Researcher: The target is a bacterial ACT domain-containing protein: MGSETTREPDHGPVRQFSIFVENKVGRLNELVQSLGSADVHIMALCLVDTTDSTIIRIVVDYPERAEAVLNEHNFAHDDVPVVAIELQSESQLKDVTSILLKAEINIHYVYPFLFRPNGRYGLVVRTEAQELAASVLATHGITVIGRGDIAR

The starting nanobody, numbered sequentially along its chain, is: EVQLVESGGGLVKPGGSLRLSCAASGFAFGLAFMAWFRQAPGKEREFVSAIDILEKTHYADSVKGRFTISRDNAKNSLYLQMNSLRAEDTAVYYCAALNFGSASGGSPELYQYWGQGTLVTVSS

Backbone model:
């Protein structure tokens, strides 16, 4: 963390945008280019294809800028909370799933970060009881990534 | 340096079974979304099955109940158990990997890495 005096530790959940498009390859390209023009980077991405449509899930470095881009370009979207975690190795995934199972917290979905600056593995996890899930994971030694850790 | 190498294809009679394997290297297999696709002669490549990093599985309607996808992360291997095979299952089967998330298997153009394919022929 650079200058901590101007940025508090993030106390709120990481924001994911769920973006609803009807047919998707051209719209994904448009999304990527529009965010890039606003200097917003997609840090994690998940595509959910249905028969007639696609949900594009993204976590970005600057969500306020991203939201402005989505509105300007008429992307229908929702803003949902997710847990972001950092793994030291692939094997920690089983620890994450075991911890949440023992806490009786259902996992709705998980997807990887495209890139972490320090070369570590990152995952986005959508659960029931997001705040409890983040707390339980942190208590068991899993690194939970805050909004400030995702930025730039 | 990513490699996906399929094996286990062959000739089998209708009603028979085969197990396909895909040996993976060059990436973090346990954190990849993995899928099987197939391509019959003269047709476009179509989705068969996918498995995510939590081992949640997805199947095309045409194979549900007959095919089972699985993964062994210790061996960096993906599997497809194919039972009750039919003539329409005849195709080249491809292993595919995706370095970002997909919850439903998706279209083939979304996958970054592909194997060479293994031929499955179902005939009398």
């Amino acid at each position: 963390m650079g200058s901590e005096t101007t940025r508090e530790p993030d106390h709120g959940p990481v924001r994911q945008f769920s973006i609803f498009v009807e047919n998707k390859v051209g719209r994904l390209n448009e999304l990527v280019q529009s965010l890039g023009s606003a200097d917003v980077h997609i840090m994690a991405l998940c595509l959910v294809d249905t028969t007639d449509s696609t949900i594009i899930r993204i976590v970005v470095d600057y969500p306020e800028r991203a939201e402005a881009v989505l509105n300007e370009h008429n992307f229908a979207h929702d803003d949902v909370p997710v847990v972001a975690i950092e793994l030291q190795s692939e094997s920690q995934l089983k620890d994450v799933t075991s911890i949440l199972l023992k806490a009786e917290i259902n996992i709705h979905y998980v997807y990887p970060f495209l890139f972490r600056p320090n070369g570590r593995y990152g995952l986005v996890v959508r659960t029931e009881a997001q705040e409890l899930a983040a707390s339980v994971l942190a208590t068991h030694g899993i690194t939970v990534i805050g909004r400030g850790d995702i930025a730039r | 340096e990513v490699q996906l190498v399929e094996s286990g294809g062959g000739l089998v009679k209708p009603g028979g079974s085969l197990r396909l394997s895909c040996a993976a290297s060059g990436f973090a297999f346990g954190l990849a979304f993995m899928a099987w696709f197939r391509q019959a002669p003269g047709k476009e490549r179509e989705f068969v099955s996918a498995i995510d990093i939590l081992e949640k599985t997805h199947y095309a309607d045409s194979v549900k109940g007959r095919f089972t996808i699985s993964r062994d992360n210790a061996k960096n291997s993906l599997y497809l158990q194919m039972n009750s095979l039919r003539a329409e299952d005849t195709a080249v089967y491809y292993c595919a990997a995706l370095n970002f998330g997909s919850a439903s298997g998706g279209s083939p153009e979304l996958y970054q890495y592909w194997g060479q394919g293994t031929l499955v022929t179902v005939s009398s």

Modeller: All structures and binding effects here are predicted, not measured.

Researcher: How does A103Y, in the binder's CDR3, affect binding?

Modeller: The starting design has no reliable pose, so A103's contacts are unknown. The predicted effect is neutral. The tyrosine variant cannot be placed either, and alanine stays.

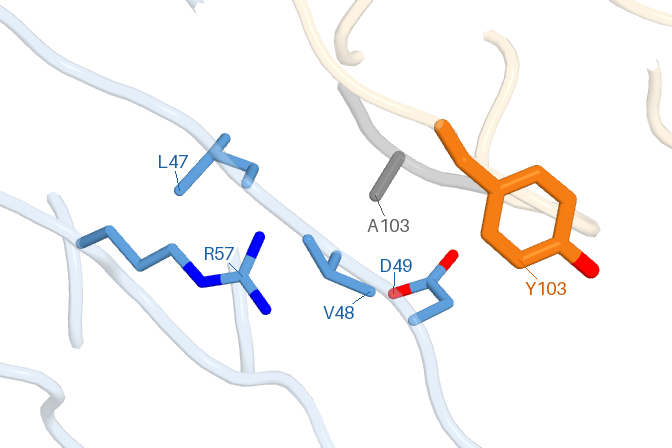
A103Y with target L47, V48, D49 and R57, showing the old side chain in gray, the new in orange and target residues in blue. These views use one predicted model apiece and draw its polar contacts as dashes; some don't hold up in repeat predictions, and the text doesn't count them.

Researcher: After F100V, also in CDR3, does the nanobody bind more or less avidly?

Modeller: Less avidly, the prediction suggests. Without a trustworthy pose for either design, contacts cannot explain the preference for phenylalanine.

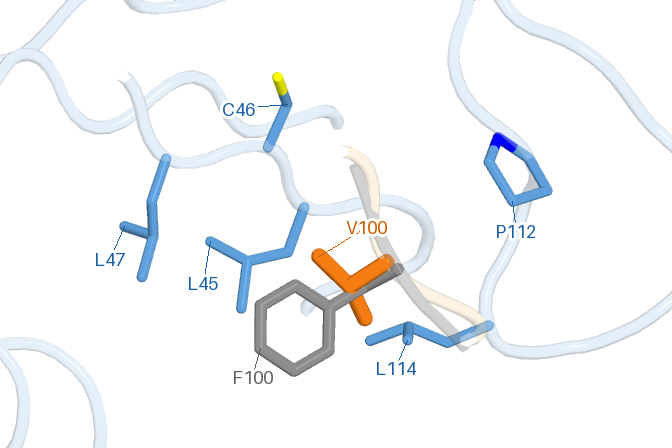
F100V with target L45, C46, L47, P112 and L114.

Researcher: Does A28S, in CDR1, retain, exceed or fall short of the starting design's binding?

Modeller: It is predicted to fall short. Placement remains uncertain, so the cost of the added hydroxyl is unexplained.

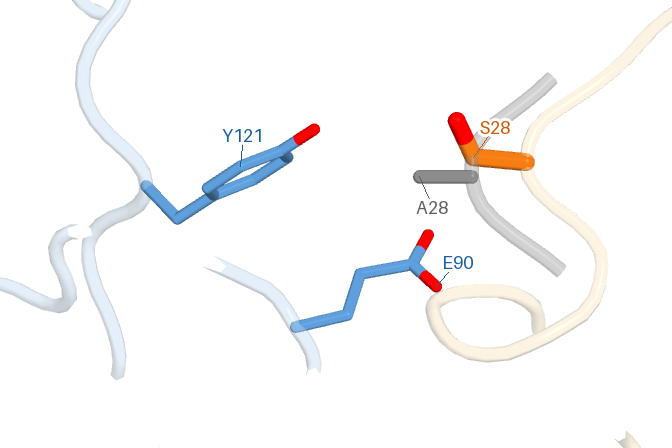
A28S with target E90 and Y121.

Researcher: What's the effect of G30R, in the same loop?

Modeller: Negative, as modelled. A long, charged side chain replaces flexible glycine, but there is still no dependable pose to interpret.

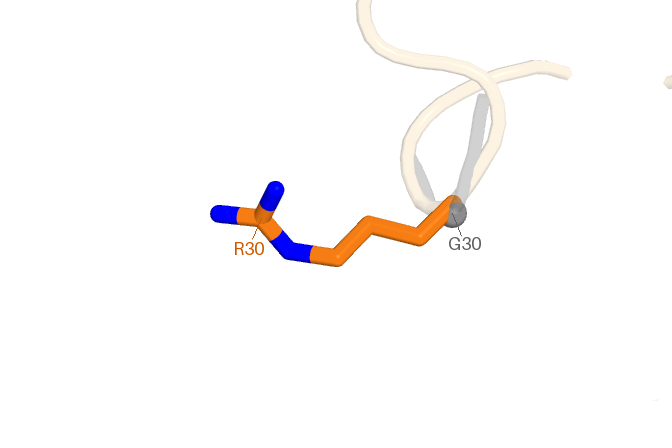
G30R, with the old binder laid onto the new pose and no target residue close enough to draw.

Researcher: With S102A and G106Y together in CDR3, is binding more or less avid?

Modeller: More avid, by prediction, and a credible pose emerges. Binder A102 grazes target C46 and L47, while binder Y106 rests against target D49 and hydrogen-bonds to it through its own backbone. The pair may steady the loop, though neither mutation can be credited alone. Both carry forward.

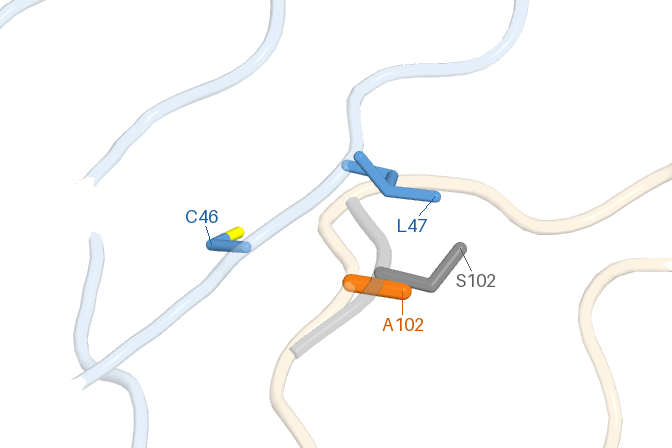
S102A with target C46 and L47.

Researcher: How does adding G101K and S104T compare with the best design so far?

Modeller: In CDR3, G101 makes backbone-to-backbone hydrogen bonds with target L45 and L47, and S104 bonds to the backbone of target D49. The variant falls far short in predicted binding and loses its defined pose. Larger side chains may disrupt this close pairing, but either mutation could be responsible.

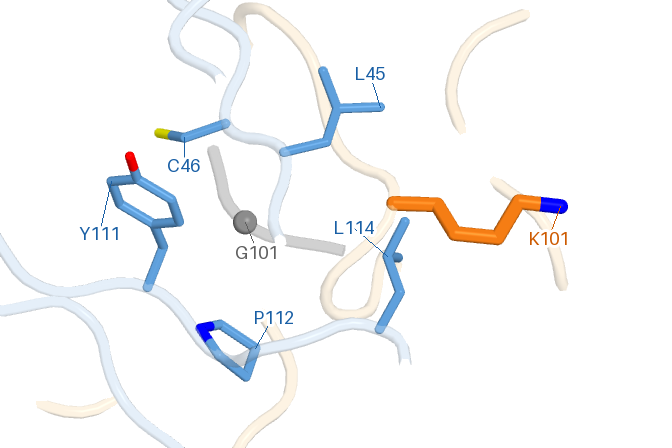
G101K laid onto the earlier design's pose, with target L45, C46, Y111, P112 and L114.

Researcher: What's the effect of I53M, in CDR2?

Modeller: I53 sits against target L93 and V110. The computed effect is positive, and the mutation is kept. Methionine holds both contacts and adds target Y111, P112 and L123, although binder L110 loses touch with target L47. The longer, unbranched side chain probably fits this largely hydrophobic patch better.

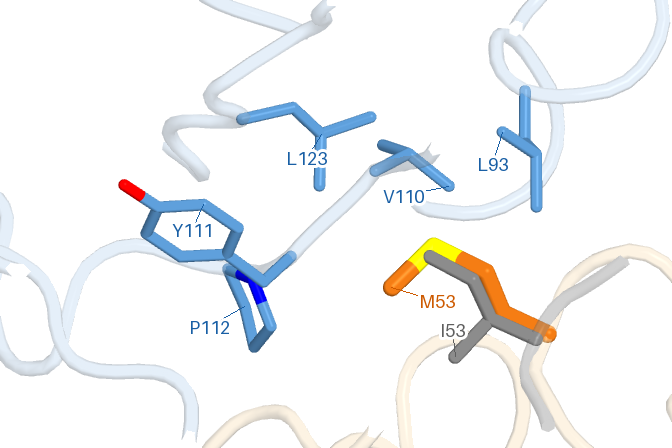
I53M with target L93, V110, Y111, P112 and L123.

Researcher: After A28S and G30S together, does it bind more or less avidly?

Modeller: In CDR1, A28 contacts target E90 and Y121, and G30's backbone hydrogen-bonds to that glutamate. The variant is expected to bind less avidly. Both serines bond to E90, but binder L31 loses its contact with E90, and binder M53 loses target Y111 and P112. The new hydrogen bonds apparently don't repay the lost packing.

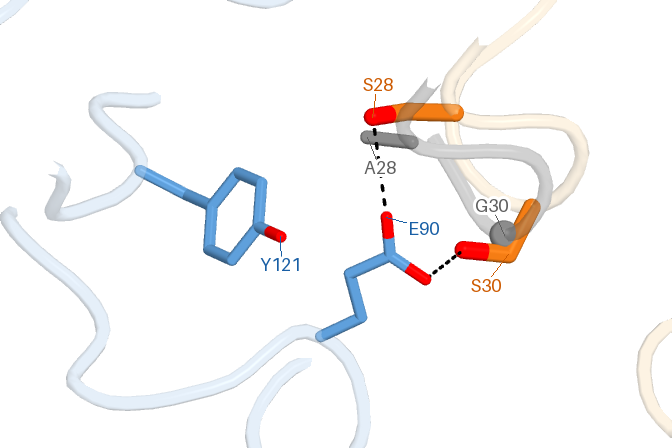
A28S and G30S with target E90 and Y121.

Researcher: Does L31Y match, exceed or fall short of the best design so far?

Modeller: This CDR1 leucine nestles among target E90, L93, Y121 and L123. Modelled binding falls far short, with no convincing pose. Tyrosine may be too large or too polar for that space.

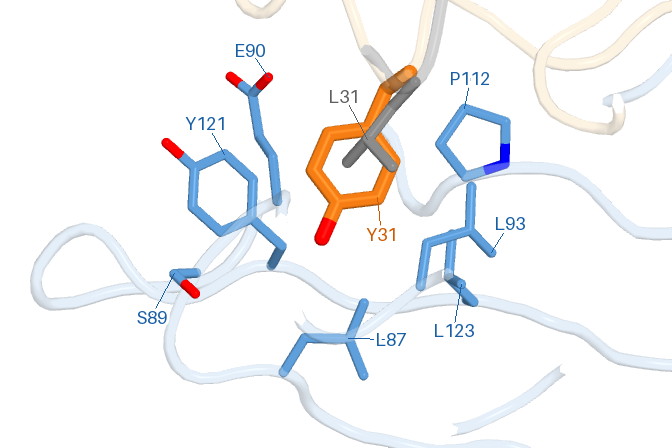
L31Y laid onto the earlier design's pose, with target residues including E90, L93, Y121 and L123.

Researcher: And the effect of N99P, in CDR3?

Modeller: N99 only brushes target L114. The prediction is strongly negative, and the binder's placement becomes uncertain. Proline restricts the backbone and removes its amide hydrogen, which could distort the adjoining stretch that pairs with the target.

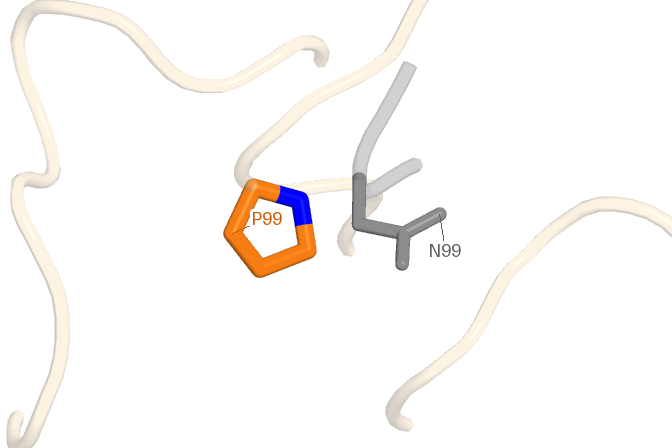
N99P, with no target residue near enough to show.

Researcher: Does G30R, now made on the best design so far, bind more or less avidly?

Modeller: Here the glycine's backbone bonds to target E90. Far less avidly, the prediction says, and no clear pose remains. Arginine might seem a natural partner for glutamate, but this position probably needs glycine's small size or backbone freedom.

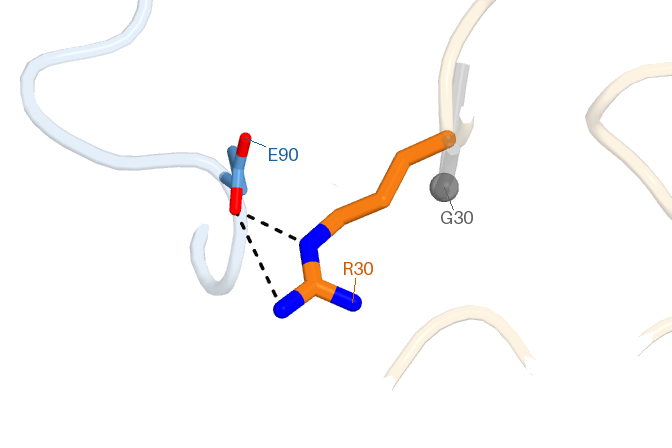
G30R with target E90.

Researcher: Does G101I alone retain, exceed or fall short of the current binding?

Modeller: Binder G101 pairs with the backbone of target L45 and L47. Predicted binding falls far short, and the variant cannot be reliably placed. As with the lysine-containing variant, a bulky side chain here may hold the backbones apart.

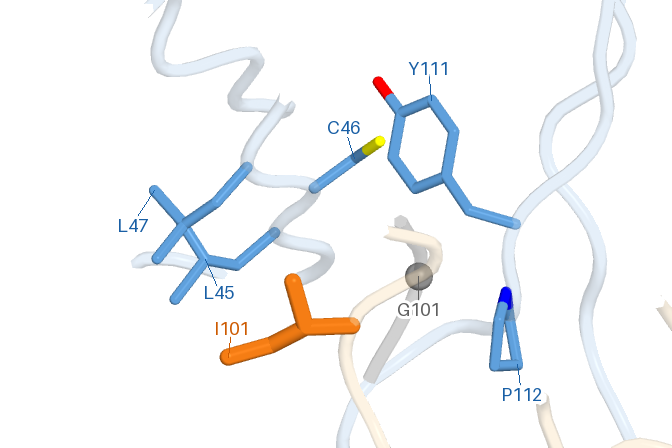
G101I with target L45, C46, L47, Y111 and P112.

Researcher: What does Y106A do to binding?

Modeller: By now, this CDR3 tyrosine only skims target D49. The predicted effect is positive, so alanine carries forward. It also touches D49 lightly, and binder L110 regains its contact with target L47. The ring seems dispensable, and removing it may let the loop settle better.

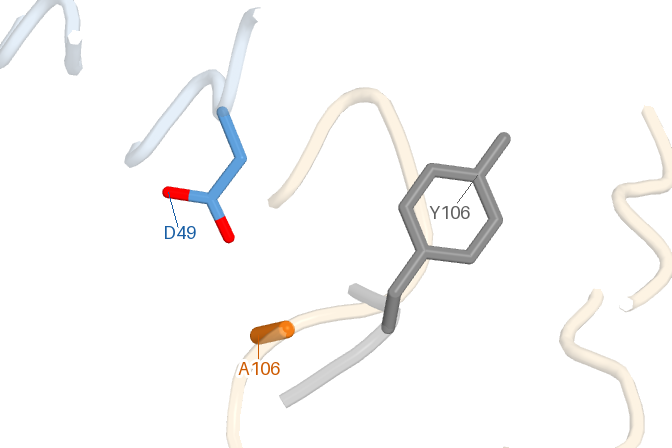
Y106A with target D49.

Researcher: After F27K, in CDR1, is binding more or less avid?

Modeller: F27 makes only glancing contact with target E90. Binding is computed to be far less avid, without a settled pose. That small contact doesn't explain the loss; phenylalanine may instead support the shape of CDR1.

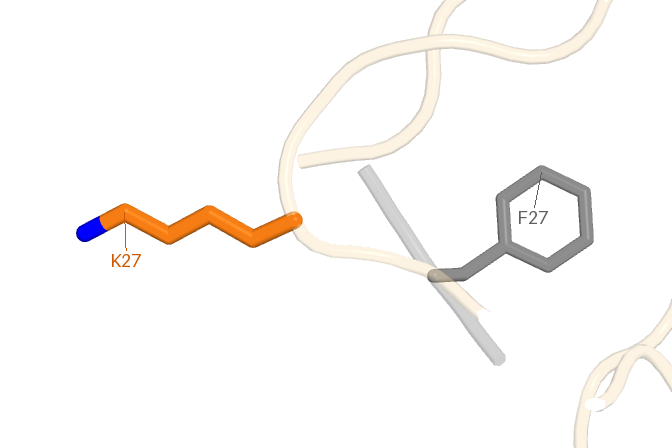
F27K laid onto the earlier design's pose, with no target residue within drawing range.

Researcher: Does the binder mutation L110F retain, exceed or fall short of the current binding?

Modeller: This CDR3 leucine leans on target L47. The variant is predicted to retain it. Phenylalanine touches target L28 as well as L47, but the extra contact brings no clear gain, so leucine stays. Either hydrophobic side chain appears to serve.

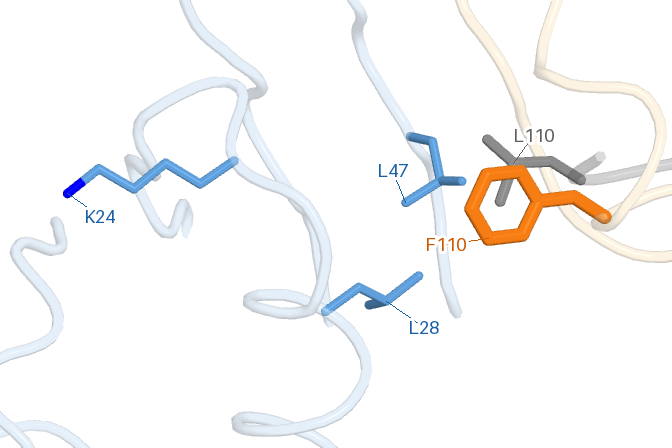
L110F with target K24, L28 and L47.

Researcher: What's the effect of L54F, in CDR2?

Modeller: L54 lies against target V110. The modelled effect is strongly negative, and the pose is no longer dependable. A rigid aromatic ring may not fit where leucine does.

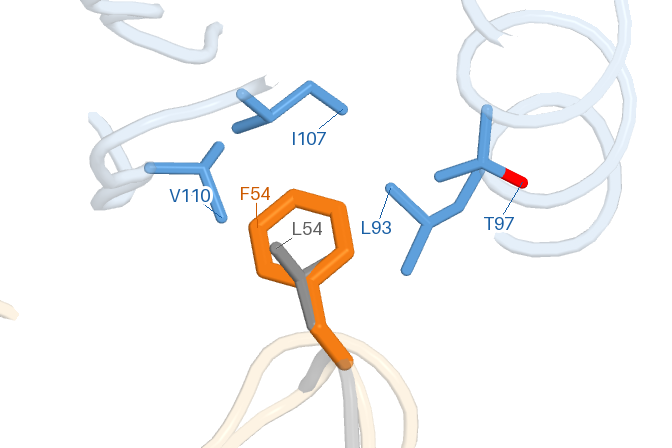
L54F laid onto the earlier design's pose, with target L93, T97, I107 and V110.

Researcher: Which design is best overall?

Modeller: The one carrying I53M, S102A and G106A, the last reached by way of tyrosine. It has a confidently modelled interface and is predicted to bind far better than the start: EVQLVESGGGLVKPGGSLRLSCAASGFAFGLAFMAWFRQAPGKEREFVSAIDMLEKTHYADSVKGRFTISRDNAKNSLYLQMNSLRAEDTAVYYCAALNFGAASGASPELYQYWGQGTLVTVSS

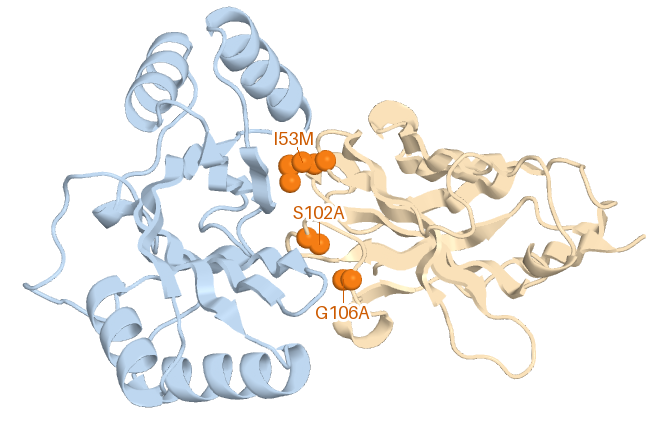
The whole final complex, with the target pale blue, the binder pale orange and side chains that differ from the start as orange spheres.

Researcher: What does this target want from a binder?

Modeller: The predictions favor a CDR3 that runs along the target strand from L45 to D49. Binder G101 and A103 pair with its backbone, S104 adds a hydrogen bond, and hydrophobic F100 and L110 cover target L47. Alanine suits binder positions 102 and 106.

They also favor aliphatic side chains at binder positions 31, 53 and 54, against the patch around target L93, V110 and L123: leucine at 31 and 54, and flexible methionine at 53. Beside target E90, binder A28 and G30 are best left small.

The predictions argue against bulk at binder positions 30 and 101, aromatic rings at 31 and 54, serines at 28 and 30, and proline at 99 or lysine at 27, where residues that scarcely meet the target may still shape the loops that do.